# Mutating a nanobody against a Bacteroidales dehydratase

The target was 3-hydroxyacyl-ACP dehydratase from Bacteroidales.

Target sequence: MLLNSYFEITNKVATDDGFRYSVKLNPDHEVYKGHFPGMPVCPGVCSTQMIRECIQEATGVKLLISELKQVKFSSLITPNENPNLDIVFSLSDEGDSYKTKCTIESGDTTFLTLKGELKKMQ

Starting nanobody, numbered sequentially along the chain: QVQLQESGGGLVQAGGSLRLSCAASGSISSFNVLGWYRQAPGKQRELVAVIVYRVINYADSVKGRFTISRDNAKNTVYLQMDSLRPEDTAVYYCNAKRSPGSPESYWGQGTQVTVSS

Modelled complex:
């Protein structure tokens, strides 16, 4: 679980067509130890897990990523330079799963675009 | 298909409170977007409060004064309105959608709230 260790949620906005979760990364997290001298970089798997955890928080449903149709890493996320991110996502309820489109962004910069499906575990 | 009926509006002095109710003709448990909107004379309809799954949002102008809630057992959505101001005067509408971004939504007929100075 990355919430309250790797990142924290600082704001939540919902609209009639989606969500915007503001998060703050922890640049001192143990995941960064020894990997990029002088500049921590967020691993892609941590970014997808962070997205899953935000969707779980919004819906109250335990989820597994069942499919990633598209994942585009447009820029490296460097937690020292970009600790504050917005995770923007939409959901379509398919019964046993949610389909989602998601971006991770800061200001005018997009770091990640994702289309996927999350299976409901309950 | 659901029919929505608002109630609880009326005339109240500034600083007072009202509780609006929105009764649905059927189950609201399948509606993941439930909201209150308002429209003052000569103005566009604006969002007041919305529940989207577990996330609640308020317009900046009502934060800390208004509380939206739902009671699925009673098929009712509520808006508790405290510390009312004259600028809160409007017709208040209940709205329901099945999911975010759904093109179809259901509206009530509205209830008038008038806040006197």
């Amino acid at each position: 679980m990355l919430l309250n260790s790797y990142f924290e949620i600082t704001n939540k906005v919902a609209t009639d067509d989606g969500f915007r979760y503001s998060v703050k990364l922890n640049p001192d997290h143990e995941v960064y130890k020894g990997h990029f001298p002088g500049m921590p970089v967020c691993p892609g798997v941590c970014s997808t897990q962070m997205i899953r955890e935000c969707i779980q928080e919004a819906t109250g449903v335990k989820l597994l990523i069942s499919e990633l149709k598209q994942v585009k890493f447009s820029s490296l996320i460097t937690p020292n330079e970009n600790p504050n991110l917005d995770i923007v996502f939409s959901l379509s309820d398919e019964g046993d799963s949610y389909k989602t489109k998601c971006t991770i962004e800061s200001g005018d910069t997009t770091f990640l675009t994702l289309k996927g499906e999350l299976k409901k575990m309950q | 298909q659901v029919q929505l009926q608002e109630s609880g509006g009326g005339l109240v002095q500034a600083g007072g409170s009202l509780r609006l109710s929105c009764a649905a003709s059927g189950s609201i448990s399948s509606f993941n977007v439930l909201g209150w909107y308002r429209q003052a004379p000569g103005k566009q309809r604006e969002l007041v409060a919305v529940i989207v799954y577990r996330v609640i949002n308020y317009a900046d102008s009502v934060k800390g004064r208004f509380t939206i809630s739902r009671d699925n057992a009673k098929n009712t959505v509520y808006l508790q309105m405290d510390s009312l101001r004259p600028e809160d005067t409007a017709v208040y509408y209940c709205n329901a959608k099945r999911s975010p971004g759904s093109p179809e939504s259901y509206w009530g007929q509205g209830t008038q709230v008038t806040v006197s100075s």

All structures and binding outcomes described here were computed, and none was measured.

## CDR2 at the target's helix and strands

The first candidate combined Tyr53Ile, Arg54Tyr and Val55Leu in the binder's CDR2. Tyr53 had touched target Phe19, Thr59 and Tyr98. Arg54 had lain along target Ala58, Thr59 and Gly60 at a helix end, sharing a backbone hydrogen bond with Ala58. Val55 had sat among target Lys12, Ala14, Phe19, Tyr21 and Ala58. Computed binding went down sharply, and the starting sequence remained the working design. The candidate could not be placed reliably on the target, and no one mutation could be blamed.

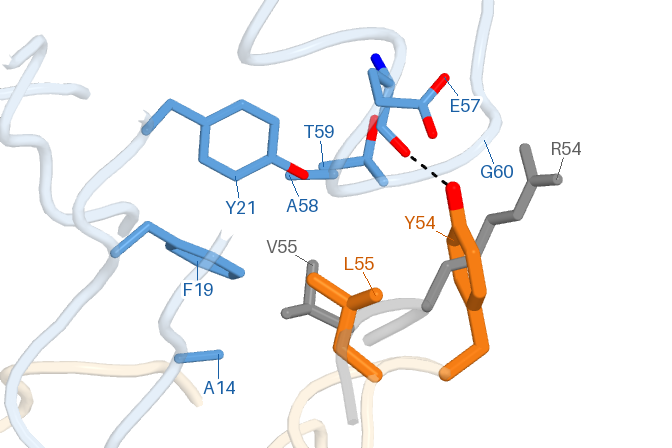
Val55Leu and Arg54Tyr near target Phe19, Tyr21 and Ala58, with old side chains gray, new ones orange and target residues blue. Dashes in these pictures mark polar contacts in a single prediction; the text goes by what most predictions agree on, which may be fewer bonds.

Arg54Asn put a short amide where arginine had followed the helix end. It was predicted to be harmful and was dropped. No dependable structure emerged, but asparagine probably lacked the nonpolar length that arginine's stem had laid against the target.

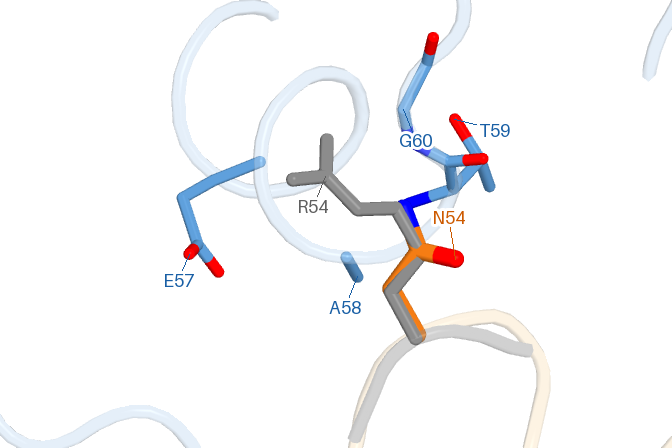
Arg54Asn beside target Glu57, Ala58, Thr59 and Gly60.

Val55Phe enlarged the side chain lodged between the target's strands and its helix residue Ala58. This candidate scored far below the working design in predicted binding. Its placement was uncertain, though a space that suited valine may well have been too tight for a ring.

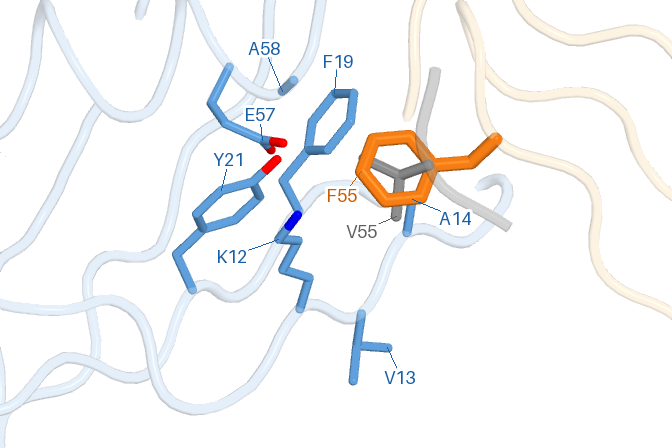
Val55Phe among target Lys12, Ala14, Phe19, Tyr21 and Ala58.

Val52Ile added one carbon to a residue touching target Ala14 and Phe19. The mutation was predicted to be harmless but no help, so valine stayed. Isoleucine kept both contacts and reached target Thr15. In CDR3, Pro100 shifted from target Asp17 to Asp16, and binder Gly101 gained a hydrogen bond to that same aspartate. The extra carbon apparently fitted without contributing much.

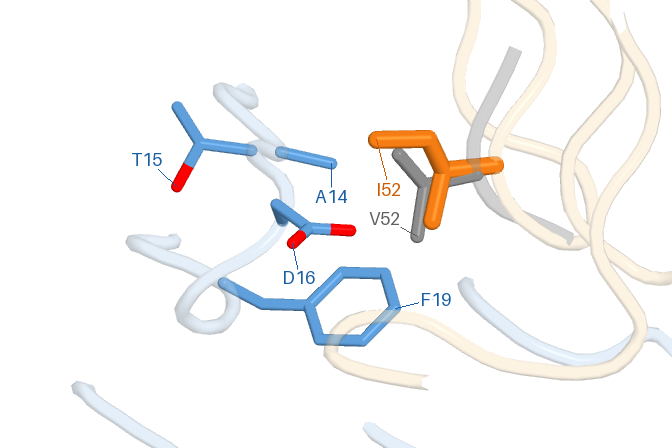
Val52Ile next to target Ala14, Thr15, Asp16 and Phe19.

## CDR3 and CDR2 around target Phe19

Pro100Phe replaced a CDR3 proline whose only contact was target Asp17. Computed binding went up, and this became the working design. Phenylalanine spread across target Asp16, Asp17, Gly18, Phe19 and Leu91, while binder Val55 picked up target Val13. Target Asp16 lost its salt bridge to binder Lys97 and its backbone hydrogen bond to binder Gly101. Covering nonpolar surface probably outweighed those polar links, which have to compete with water.

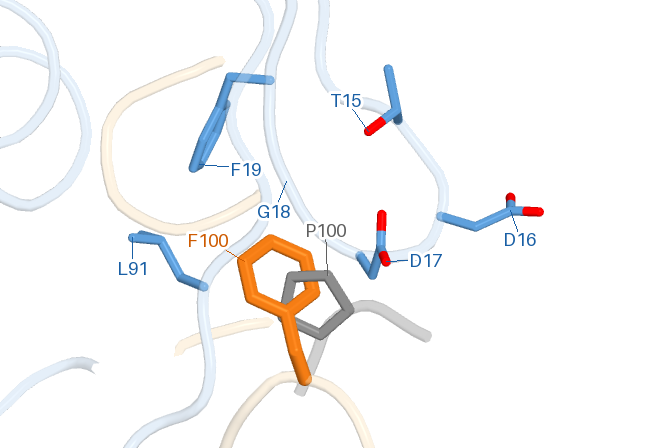
Pro100Phe with target Thr15 through Phe19 and Leu91.

Next came Tyr53Met, Arg54Tyr and Phe100Asn, changing both binder rings that touched target Phe19, along with the arginine at the helix end. Together they were predicted to be very harmful. The model found no convincing arrangement of the complex. Loss of aromatic packing was a plausible cause, but it could not be separated from the change at 54.

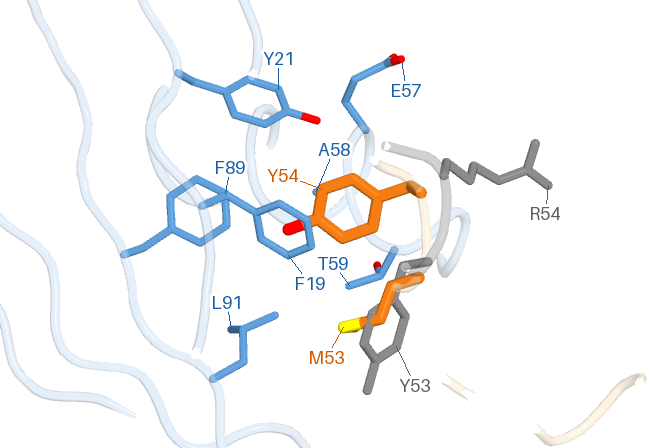
Tyr53Met and Arg54Tyr, overlaid on the earlier design's pose, near target Phe19, Ala58, Thr59 and Leu91.

Tyr53Phe, Arg54Lys and Phe100Tyr altered the same contacts, removing a hydroxyl from one ring, adding one to the other and keeping a positive charge by the helix. Computed binding fell steeply. There was no trustworthy structure to explain why, but chemical resemblance had not made these swaps safe in combination.

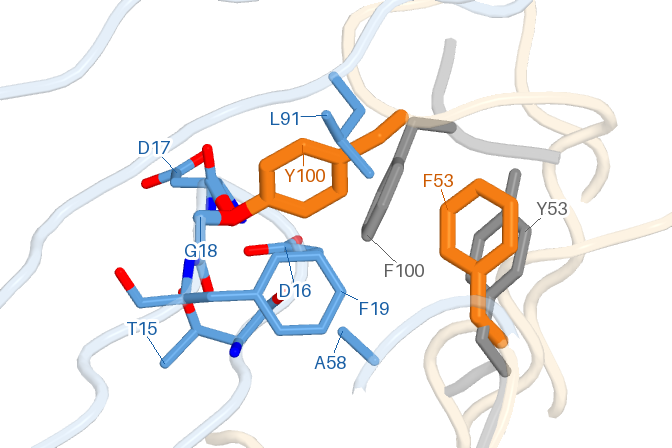
Phe100Tyr and Tyr53Phe around target Asp17, Phe19, Ala58 and Leu91.

## The strand edge and the patch by target Tyr98

Asn57Thr changed a CDR2 residue that rested against target Val13 and Ala14 and hydrogen-bonded to the Ala14 backbone. Predicted binding stayed about level, and asparagine was retained. Threonine gave up the packing against Ala14 but kept the hydrogen bond and the Val13 contact, suggesting that another small polar residue could do the job.

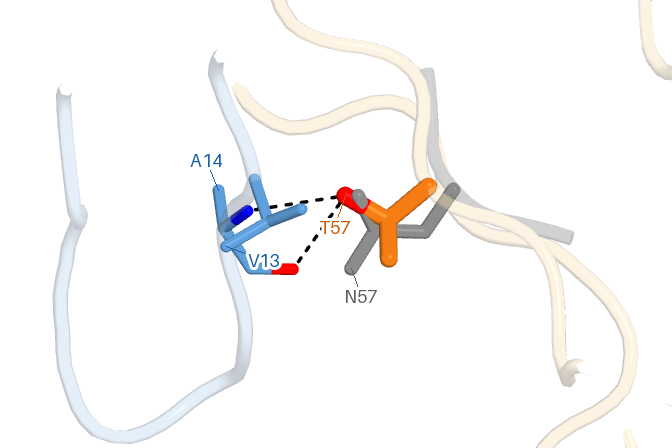
Asn57Thr alongside target Val13 and Ala14.

Tyr53Ile, this time alone, removed the ring that met target Phe19, Thr59 and Tyr98. The prediction put it far below the working design. It had no well-defined position on the target, and a short, branched side chain presumably could not span the patch as tyrosine had.

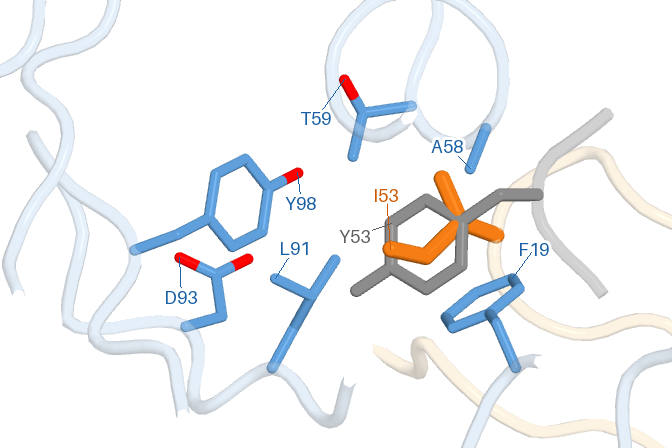
Tyr53Ile facing target Phe19, Thr59 and Tyr98.

Another candidate carried Tyr53Leu at that patch, Ile56Leu at a position with no steady target contact, and Ser99Asn where serine had touched target Asp93. Computed binding went down, and none of the three was kept. Leu53 held target Phe19 and Thr59 but missed Tyr98, Asn99 made no lasting contact, and binder Phe100 slipped off target Asp16 and Asp17. These losses seemed to outweigh a restored salt bridge from binder Lys97 to target Asp16 and a new contact from binder Val52 to target Thr15.

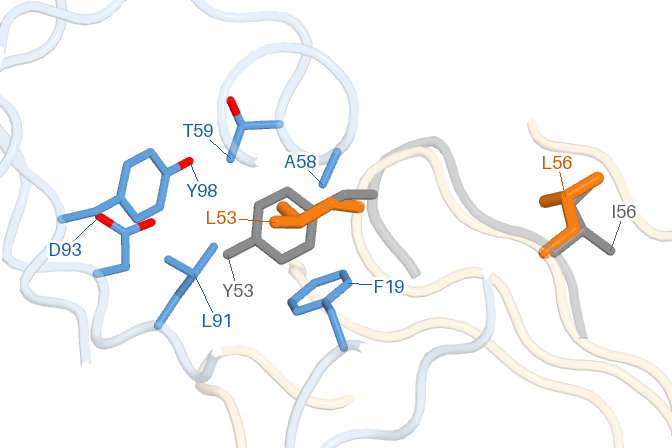
Tyr53Leu and Ile56Leu with target Phe19, Thr59, Asp93 and Tyr98.

## The helix end and its surroundings

Arg54His set a compact ring where arginine had run past target Ala58, Thr59 and Gly60. It was predicted to be strongly harmful, and the binding geometry was left unresolved. Like asparagine, histidine may have been too polar near the backbone to replace arginine's hydrocarbon stem.

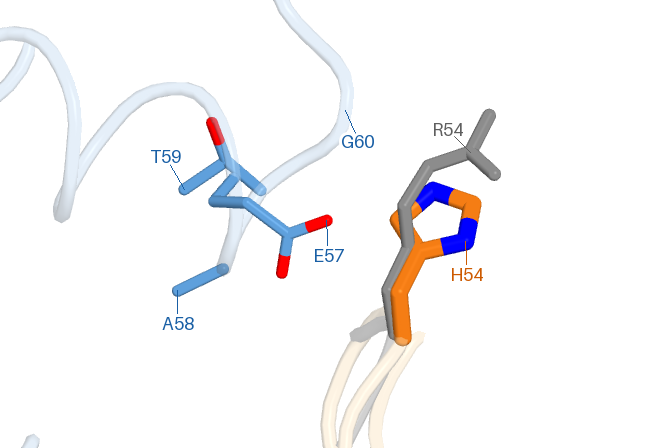
Arg54His at target Glu57 through Gly60.

Tyr53Asp, Arg54Asp and Phe100Leu introduced acids at two positions bordering target Thr59 and shrank the residue covering target Phe19 and Leu91. A large drop in computed binding followed, with no reliable model of the complex. Carboxylates would probably be costly to bury on this largely nonpolar patch with acidic neighbours, although the leucine's share was unknown.

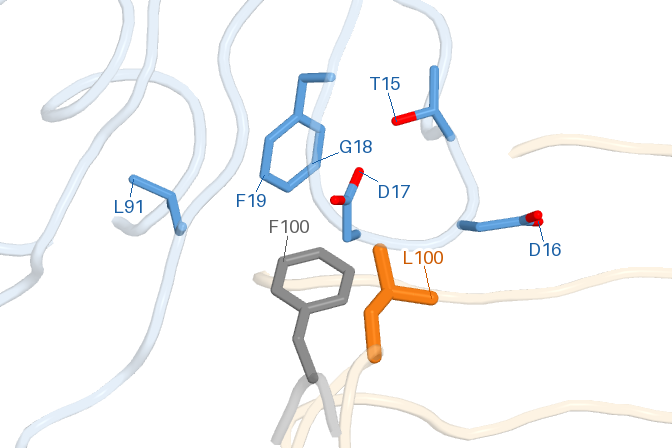
Phe100Leu, superimposed on the earlier design's pose, by target Asp16, Asp17, Phe19 and Leu91.

Tyr53Asp then appeared with Asn57Asp and Ser99Gly. The old residues had touched the target's Tyr98 patch, its strand at Val13 and Ala14, and its Asp93, respectively. This set was also predicted to be very harmful, and it could not be positioned with any certainty. The missing ring and the added negative charge were both reasonable suspects.

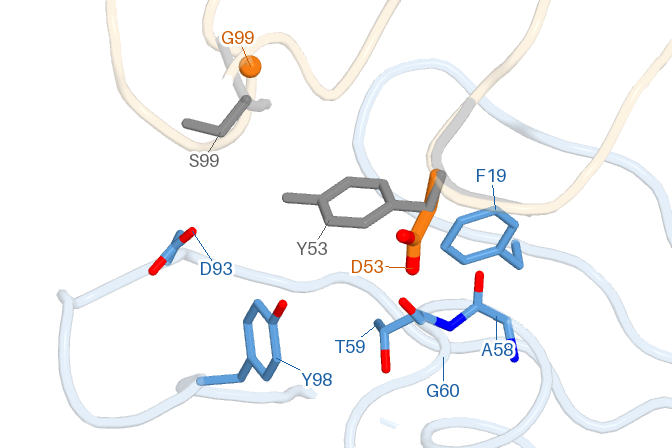
Tyr53Asp and Ser99Gly, laid over the earlier design's pose, near target Phe19, Thr59, Asp93 and Tyr98.

Asn32Met, Val52Ala and Arg54Leu came together. Asn32 in CDR1 had no steady target contact, Val52 had touched target Ala14 and Phe19, and Arg54 had lined the helix end. Computed binding rose greatly, and all three joined Phe100 in the working design.

Leu54 preserved arginine's contacts, including the backbone hydrogen bond to target Ala58, so these did not require a positive charge. Ala52 touched only target Phe19, and Met32 found no regular partner. New hydrogen bonds linked binder Asn57 to the backbone of target Lys12, and the backbones of binder Phe100 and target Asp93. Meanwhile, binder Val55 lost target Val13 and Ala14. A nonpolar residue at 54 and less bulk at 52 may have let the loops settle better, but no candidate isolated any of these mutations.

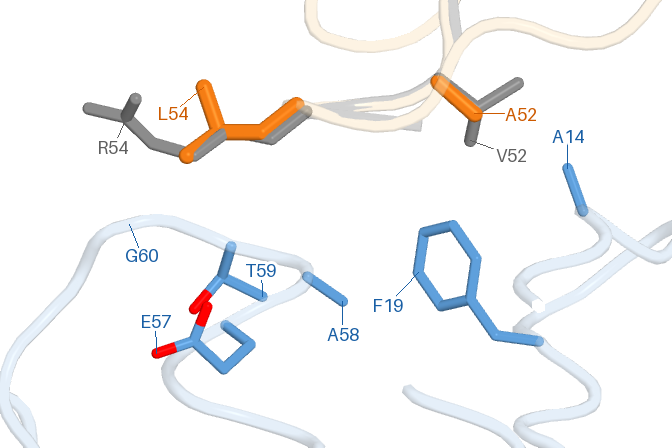
Arg54Leu and Val52Ala with target Ala14, Phe19 and Glu57 through Gly60.

## The flanks at target Asp93 and Asp16

Ser30Asn, Tyr53Leu and Asn57Thr changed a CDR1 serine with no stable contact, the ring reaching target Tyr98, and the asparagine now bonded to the backbones of target Lys12 and Ala14. In predicted binding, the candidate scored below the working design. Leu53 again missed Tyr98, and Thr57 kept only the Ala14 bond. Binder Ser99 and Phe100 both let go of target Asp93, and target Leu91 met binder Met32 instead of Phe100, while binder Val55 regained target Val13. The result fitted a need for tyrosine's reach at 53, though the lost hydrogen bonds could also have mattered.

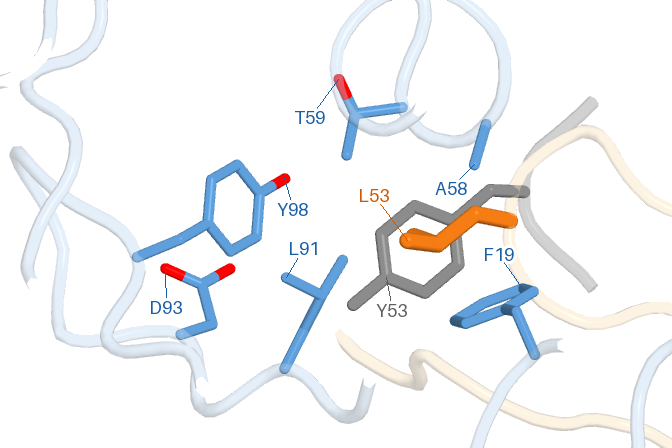
Tyr53Leu near target Phe19, Thr59, Leu91, Asp93 and Tyr98.

Leu54Asn, Lys97Arg and Phe100Asn replaced the leucine at the helix end, a lysine that only grazed target Asp16, and the ring covering target Asp16 through Phe19 and Leu91. Computed binding went far down. Asn54 kept the backbone bond to target Ala58 but lost its packing. Asn100 touched target Asp17, Gly18 and Phe19 and hydrogen-bonded to the backbones of Thr15 and Gly18, but no longer met Asp16, Leu91 or Asp93. Binder Ser99 also lost target Asp93, while binder Arg97 and Gly101 bonded to the backbone of target Asp16. The added hydrogen bonds apparently could not repay the lost nonpolar contact.

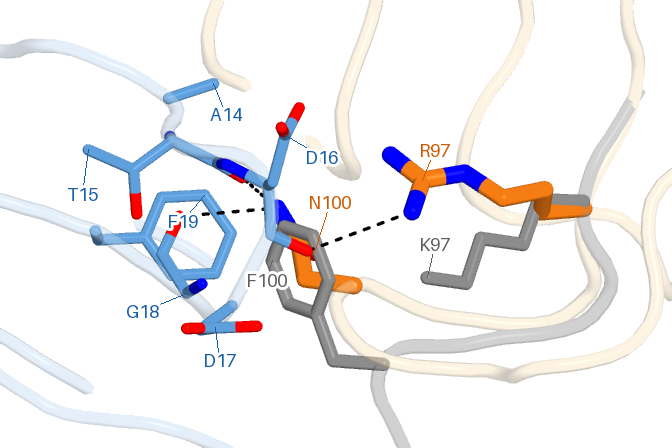
Phe100Asn and Lys97Arg by target Ala14 through Phe19, with the old binder overlaid on the new pose.

## The interface as a whole

The best design carried Asn32Met, Val52Ala, Arg54Leu and Pro100Phe. Its computed binding was far above that of the start, and its interface was predicted with moderate confidence.

Final sequence: QVQLQESGGGLVQAGGSLRLSCAASGSISSFMVLGWYRQAPGKQRELVAVIAYLVINYADSVKGRFTISRDNAKNTVYLQMDSLRPEDTAVYYCNAKRSFGSPESYWGQGTQVTVSS

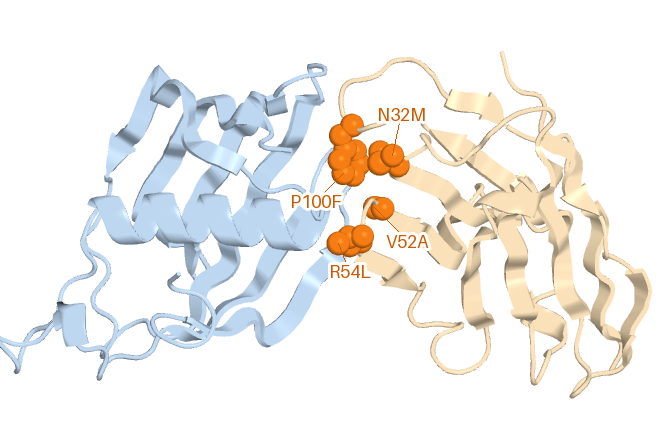
The final complex, with the target pale blue, the binder pale orange and side chains that differ from the start as orange spheres.

The predictions favored a binder that covered target Phe19 and the nearby helix end with well-fitted, largely nonpolar side chains. Phenylalanine at binder position 100, reaching target Phe19 and Leu91, was the only mutation predicted to help on its own. In CDR2, the preferred residues were tyrosine at 53 to reach target Tyr98, an aliphatic side chain such as leucine at 54, and compact valine at 55. Position 52 tolerated aliphatic residues of several sizes, although Ala52, Leu54 and Met32 were supported only as a group. At the edges, the favored design used a small, neutral polar residue at 57 to bond to the target's strand backbone, and serine at 99 beside target Asp93.

The predictions argued against shorter side chains at 53, asparagine or histidine at 54, and a bulky ring at 55. On the less direct evidence of combined mutations, they also disfavored adding acids to CDR2 or trading nonpolar packing for extra hydrogen bonds.